# Fitting a nanobody to heat shock protein 15

How can one binder suit a surface that is partly oily and partly charged? This site on Coprothermobacter heat shock protein 15 spans helix, loops and strands, mixing nonpolar side chains with polar groups that are costly to bury without a partner. Every effect on binding described here comes from a calculation on modelled structures, not from an experiment.

Target sequence, possibly a single domain: MRLDKFLKESGIIKRRTLAQRIIQAGYVKINGKLAKQSDPVKVDDMIEVDTPVAYTRYVVINVERPSKAELQERIKKTDDFS

Starting nanobody: EVQLVESGGGLVQAGGSLRLSCAASGFTLDKTATTWYRQAPGKEREWVAAIDMLDIIWYADSVKGRFTISRDNSKNTVYLQMNSLKPEDTAVYYCNVRDRDEYGNNTNYWGQGTQVTVSS

Co-folded model of the target and the binder:
């Protein structure tokens, strides 16, 4: 499944067009590497979403249906001034 | 050399409006992310709205629908329009500029802050 579709279908990003823009902005990594919108997502991939307002990290558990990635870590950037 | 100057704060009645400005010099805002933070007495600093170089916008749930962030590249300034103000919005408001390199490393610049006081 394409990364942009996966982010929307998993509920990580509410709208597919927003997912595409977030990926284009360079806020998303798969397995530590900056991702592209069409990158394939597979089970056990680690996805990081690092925006100006939050950092979240997920592991992919299913790609066949609208699937959920398991949240691994969330950091709110209200407590990090660096 | 980089300076961020917030302005537009003041005293306003609940339900009123204010427009904050974050003017940058020595740096262009159209290639960075700008975030408004606020800090009330005895509270931790919290983000309220952000805008990045692609015009992706974030709002905290507590201000969504009441605050609007925008950027005027010709004036190198980011604005925060604050409508329907509540006493809970009373805080010092800071702008933050985040400059991100190609490896994802961030450098943060802060303004000195502007006081917003909302009376009931």
């Amino acid at each position: 499944m394409r990364l942009d579709k996966f982010l929307k279908e998993s509920g990580i990003i509410k709208r597919r067009t927003l997912a595409q823009r977030i990926i284009q902005a360079g806020y998303v990594k798969i397995n530590g590497k900056l991702a592209k919108q069409s990158d394939p997502v597979k089970v056990d991939d680690m996805i990081e979403v690092d925006t100006p307002v939050a950092y979240t990290r997920y592991v992919v558990i299913n790609v066949e249906r609208p699937s959920k990635a398991e949240l691994q870590e969330r950091i709110k950037k209200t407590d990090d001034f660096s | 050399e980089v300076q961020l100057v917030e302005s537009g704060g003041g005293l306003v009645q609940a339900g009123g409006s204010l427009r904050l400005s974050c003017a940058a010099s020595g740096f262009t805002l159209d290639k960075t992310a700008t975030t408004w933070y606020r800090q009330a007495p005895g509270k931790e600093r919290e983000w309220v709205a952000a805008i990045d170089m692609l015009d992706i916008i974030w709002y905290a749930d507590s201000v969504k629908g009441r605050f609007t962030i925008s950027r005027d590249n010709s004036k190198n300034t980011v604005y925060l329009q604050m409508n329907s103000l509540k006493p809970e919005d009373t805080a010092v408001y800071y702008c933050n500029v985040r400059d991100r390199d190609e490896y994802g490393n961030n450098t943060n610049y802060w303004g000195q802050g502007t006081q917003v006081t909302v009376s009931s």

Numbering runs sequentially along each chain rather than following an antibody scheme. All mutations are in the binder, mainly in its binding loops, CDR1 to CDR3. Each mutant is built on and compared with the reference, the best design so far.

## 1. L54→D, R98→K, R100→S, E102→D

What do L54→D in CDR2 and R98→K, R100→S and E102→D in CDR3 do together?

Prediction: The modelled interface deteriorates sharply. Binder L54 rests against target Q24 and A25 in the reference, with a backbone hydrogen bond to target R21. The mutant cannot be placed reliably. Putting a charge on that helix patch may be costly, but no mutation is isolated.

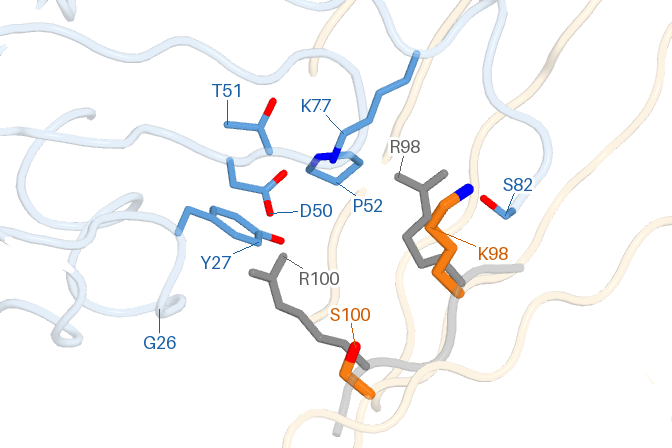
R98→K and R100→S, overlaid on the reference pose near target G26, Y27 and K77, with old side chains gray, new ones orange and target residues blue. Here and below, any dashes link polar atoms that lie close in one sampled model; only those that persist from model to model count as bonds in the text.

## 2. D52→V, D55→S

Can CDR2 exchange its aspartates through D52→V and D55→S?

Prediction: The mutant scores below the reference. Its pose is uncertain. Binder D52 had a hydrogen bond to target Y27 that valine's side chain cannot make, a likelier loss than binder D55's faint contact with target R21.

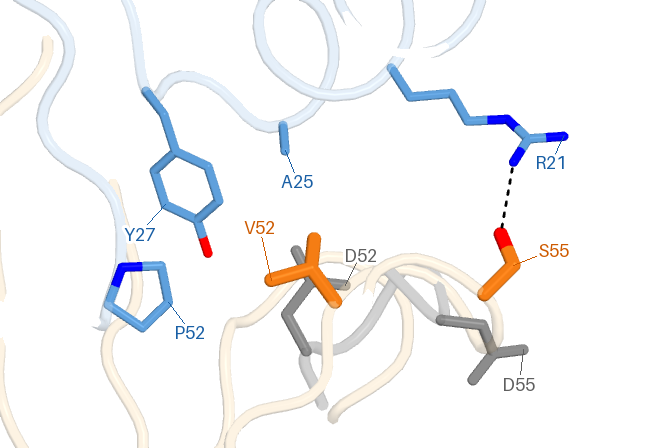
D52→V and D55→S with target R21, A25, Y27 and P52.

## 3. T35→R, A50→S, L54→A, I56→K

How do T35→R in CDR1 and A50→S, L54→A and I56→K in CDR2 fare?

Prediction: The calculation strongly disfavors them. No dependable pose emerges. Alanine shortens binder L54, lysine puts a positive charge where binder I56 met target R21, and arginine adds bulk near target P52. Any of these could contribute.

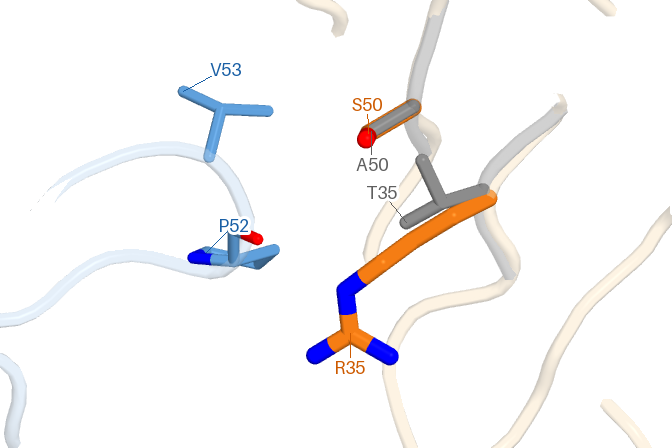
T35→R and A50→S, overlaid on the reference pose beside target P52 and V53.

## 4. Y103→D

What follows from Y103→D in CDR3?

Prediction: The modelled interface is essentially unchanged, and the reference stays. Tyrosine only grazes target K29, and aspartate grazes K29 and L34. This position seems too peripheral for the added charge to matter.

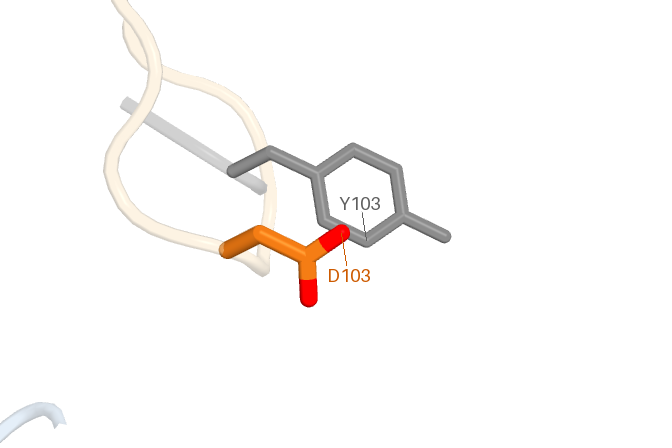
Y103→D, with no target residue near enough to draw.

## 5. M53→Y

What does M53→Y do in CDR2?

Prediction: Predicted affinity increases, and this mutant becomes the reference. Methionine brushes target A25 and Y27, while tyrosine brushes Q24 and A25. Such light contacts do not explain the gain, although this single mutation is responsible.

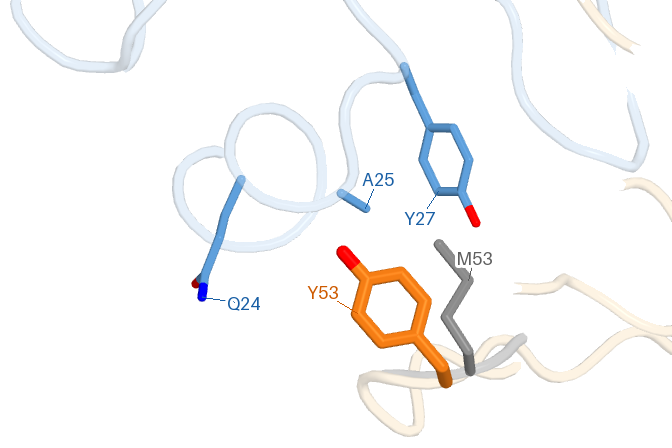
M53→Y with target Q24, A25 and Y27.

## 6. D52→N, Y53→D

How does CDR2 respond to D52→N with Y53→D?

Prediction: The calculation disfavors the pair. Asparagine keeps the hydrogen bond and packing with target Y27, but aspartate at binder position 53 no longer reaches the target consistently. Losing the ring may be the cause, though the charge removed at position 52 could also matter.

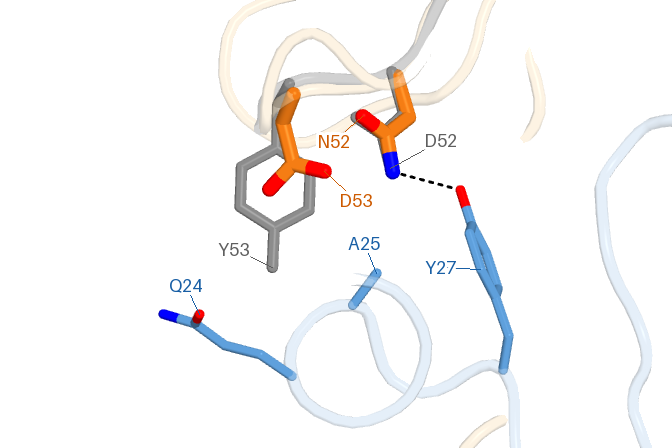
D52→N and Y53→D with target Q24, A25 and Y27.

## 7. I56→V, R100→I

What comes of I56→V in CDR2 with R100→I in CDR3?

Prediction: The mutant scores level with the reference and is not kept. Valine trades target I22 for L18 while staying against R21, which binder L54 now also lies against. Isoleucine gives up arginine's hydrogen bond to the target A25 backbone and its contact with G26, leaning on Y27 instead. Gains and losses may cancel.

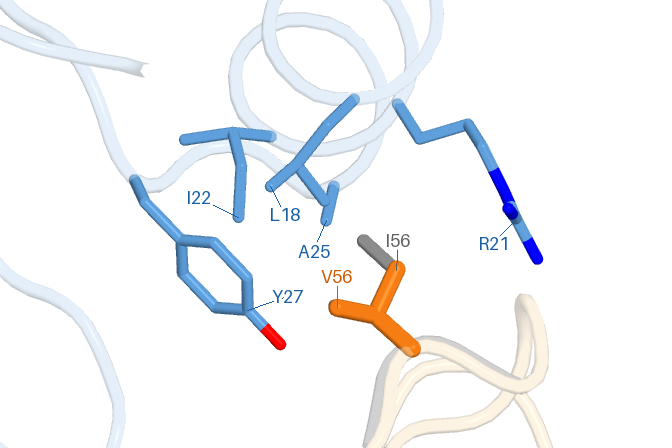
I56→V with target L18, R21 and I22.

## 8. L29→S, N106→W

What is the effect of L29→S in CDR1 with N106→W in CDR3?

Prediction: The modelled interface improves, and both mutations enter the reference. Binder position 29 stays clear of the target either way. Tryptophan replaces asparagine's hydrogen bond to target D50 with packing against target Y27. That aromatic contact is the plausible source, though an indirect effect of serine remains possible.

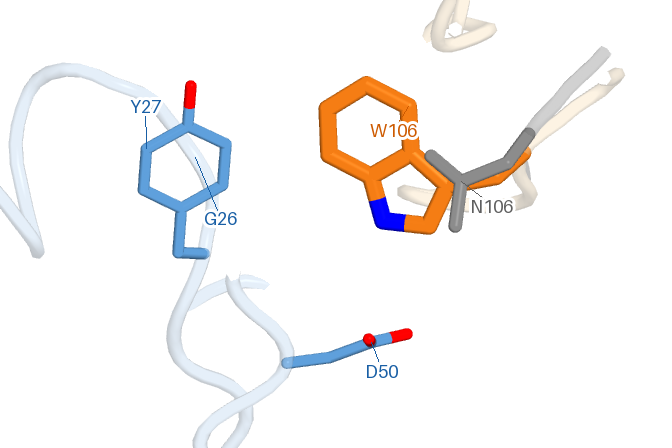
N106→W with target G26, Y27 and D50.

## 9. L54→F, E102→L

How do L54→F in CDR2 and E102→L in CDR3 perform?

Prediction: Predicted affinity decreases steeply. Phenylalanine keeps leucine's contacts and adds packing with target R21, while binder position 102 loses only a glancing touch of target L34. The contacts do not account for so large a drop.

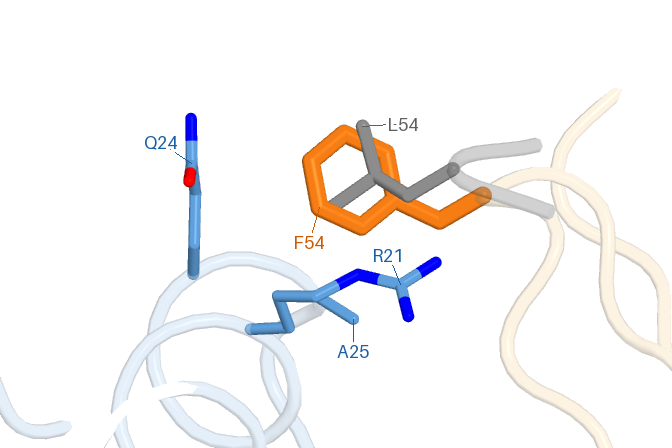
L54→F with target R21, Q24 and A25.

## 10. Y53→E, R100→K

What happens with Y53→E in CDR2 and R100→K in CDR3?

Prediction: This mutant scores below the reference. In the current model, binder Y53 and R100 hydrogen-bond to the backbone of target Q24 and A25, respectively. Glutamate only skims the surface, and lysine keeps just the contact with target G26. Leaving the backbone at the helix end without these partners may explain the decline.

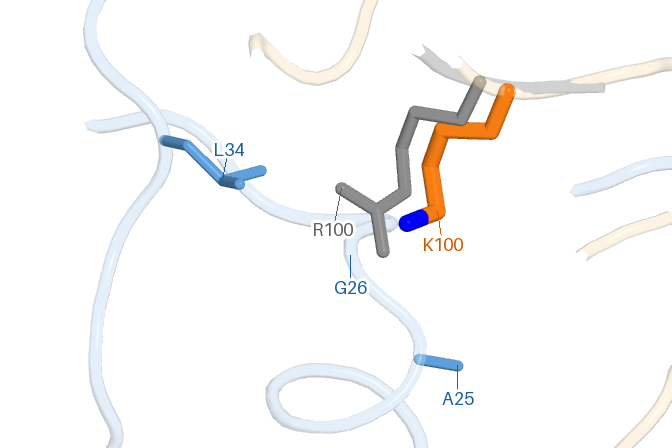
R100→K with target A25, G26 and L34.

## 11. A33→S, R100→M, Y103→D, W106→Y

How does A33→S in CDR1 combine with R100→M, Y103→D and W106→Y in CDR3?

Prediction: The calculation favors the set, which forms the new reference. Methionine drops arginine's hydrogen bond but covers target G26 and Y27. Tyrosine leaves target Y27 to lie against and hydrogen-bond with target D50. Serine keeps alanine's contact with target P52, and position 103 stays peripheral.

Elsewhere, binder Y53 gains a hydrogen bond to the target A25 backbone, while binder L54 loses its bond to target R21. Pairing nonpolar cover for the loop with a polar partner for the acid may help, but credit cannot be divided.

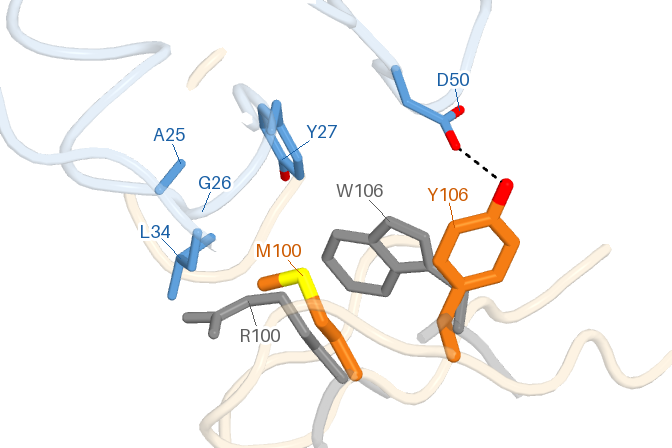
R100→M and W106→Y with target G26, Y27 and D50.

## 12. G104→V

What does G104→V do in CDR3?

Prediction: The modelled interface deteriorates. Valine presses against target K29 and L34, which glycine hardly reached, and binder L54 regains its backbone bond to target R21. However, binder M100 leaves target G26 and Y27, and binder N105 loses its hydrogen bond to K29. Glycine probably permits a loop shape that serves its neighbors.

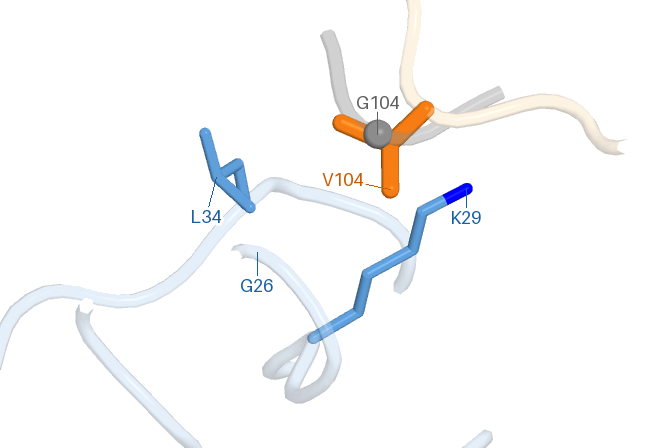
G104→V with target G26, K29 and L34.

## 13. S33→E, T35→P, D52→A, L54→I

How do S33→E and T35→P in CDR1 fare with D52→A and L54→I in CDR2?

Prediction: The mutant scores far below the reference. Glutamate takes over the hydrogen bond to target Y27 that alanine cannot make, and isoleucine trades target Q24 for R21. Binder W58 loses target Y27, binder M100 loses G26, and binder R98 loses its bond to the D50 backbone. New contacts apparently fail to compensate, and proline may also strain its strand.

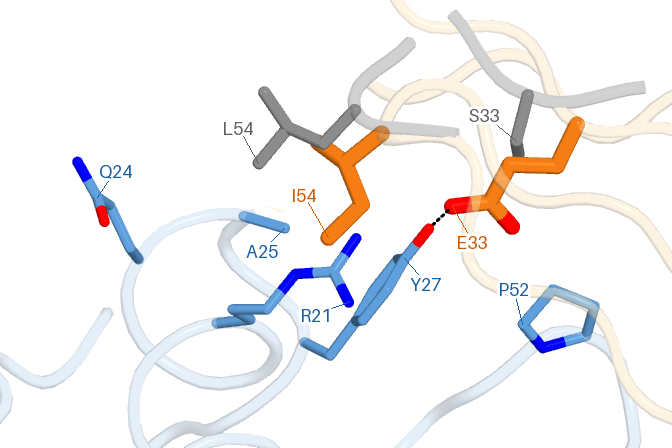
L54→I and S33→E with target R21, Q24, A25, Y27 and P52.

## 14. A50→M, Y53→V

What results from A50→M with Y53→V in CDR2?

Prediction: Predicted affinity falls markedly. The pose shifts, with methionine reaching target V53 and K76, and valine lacking tyrosine's hydrogen bond to the target A25 backbone. Binder S33, W47 and D52 lose their packing with target P52, V53 and Y27, respectively. Added bulk, a lost anchor or both may displace the binder.

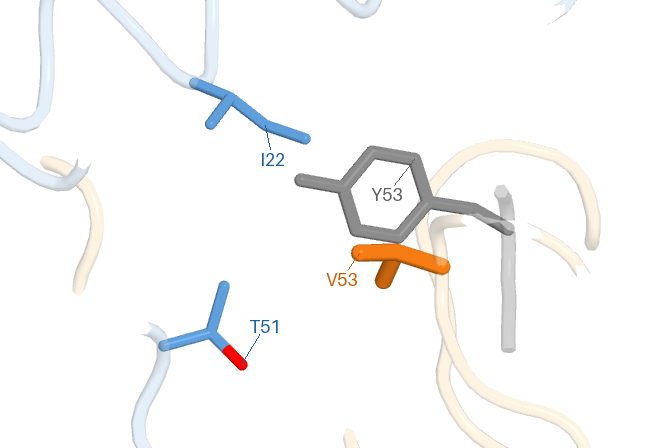
Y53→V with target I22 and T51, the old binder overlaid on the new pose.

## 15. T35→V, L54→F, M100→L, Y106→V

What do T35→V, L54→F, M100→L and Y106→V do across the loops?

Prediction: They are heavily disfavored by the calculation. Binder V35 gains packing with target P52, but phenylalanine exchanges target A25 for R21, and leucine leaves target G26. Binder V106 cannot keep tyrosine's hydrogen bond to target D50, and binder R98 loses its bond to that residue's backbone. Poorer pairing with D50 is one plausible cause.

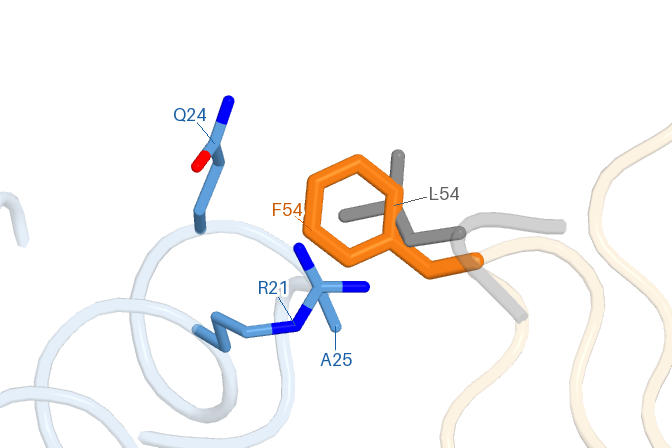
L54→F with target R21, Q24 and A25.

## 16. L54→I, R98→F, D103→W, N105→Y

How does L54→I in CDR2 combine with R98→F, D103→W and N105→Y in CDR3?

Prediction: The modelled interface deteriorates greatly. Binder R98 forms a salt bridge with target D50 and hydrogen bonds to the D50 and T51 backbone, whereas phenylalanine offers only packing with target Y27, P52 and K77. Tyrosine loses asparagine's hydrogen bond to target K29, isoleucine leaves target Q24, and tryptophan stays peripheral. The rings probably cannot repay the lost polar pairings.

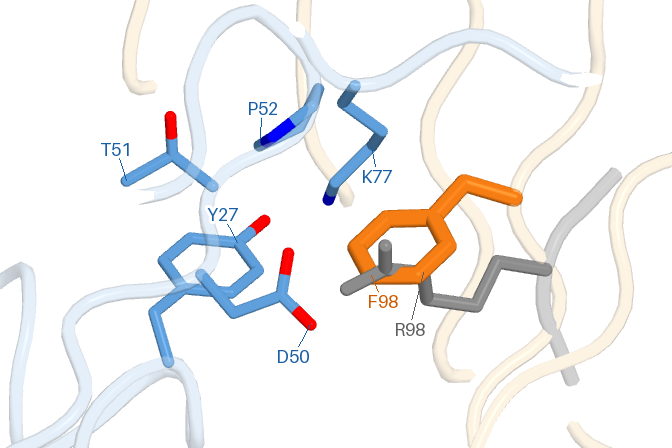
R98→F with target Y27, D50, T51, P52 and K77.

## What does this target want from a binder?

The best design is mutant 11, which carries L29→S, A33→S, M53→Y, R100→M, Y103→D and N106→Y relative to the start. It scores far above the starting nanobody, with a confidently predicted interface.

Final sequence: EVQLVESGGGLVQAGGSLRLSCAASGFTSDKTSTTWYRQAPGKEREWVAAIDYLDIIWYADSVKGRFTISRDNSKNTVYLQMNSLKPEDTAVYYCNVRDMDEDGNYTNYWGQGTQVTVSS

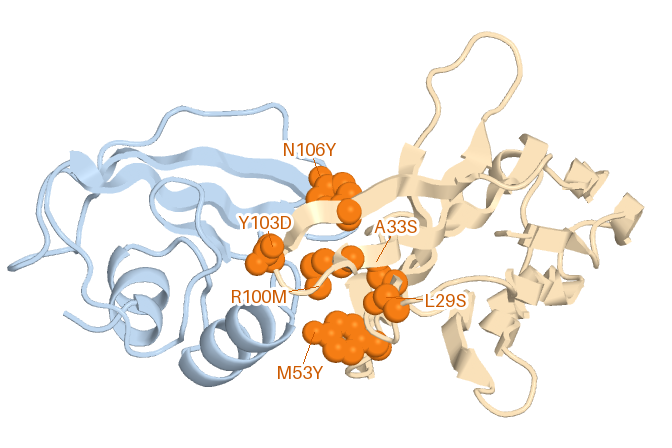
The final complex, with the target pale blue, the binder pale orange and side chains that differ from the start as orange spheres.

Along the target's helix, the predictions favor tyrosine at binder position 53, with L54 and I56 supplying nonpolar contact. Every mutant replacing L54 scores far lower, though each also carries other mutations.

Around target Y27, P52 and V53, the favored design combines binder W47 and W58 with a small residue at 33, a hydrogen-bonding aspartate at 52 and a flexible methionine at 100. Target D50 takes polar partners in binder R98 and Y106, and target K29 pairs with binder N105. Binder position 103 appears tolerant.

The calculations argue for keeping glycine at binder position 104. Less certainly, since these mutations come in groups, they argue against acids at 53, bulk at 50, and nonpolar replacements for the partners of target D50.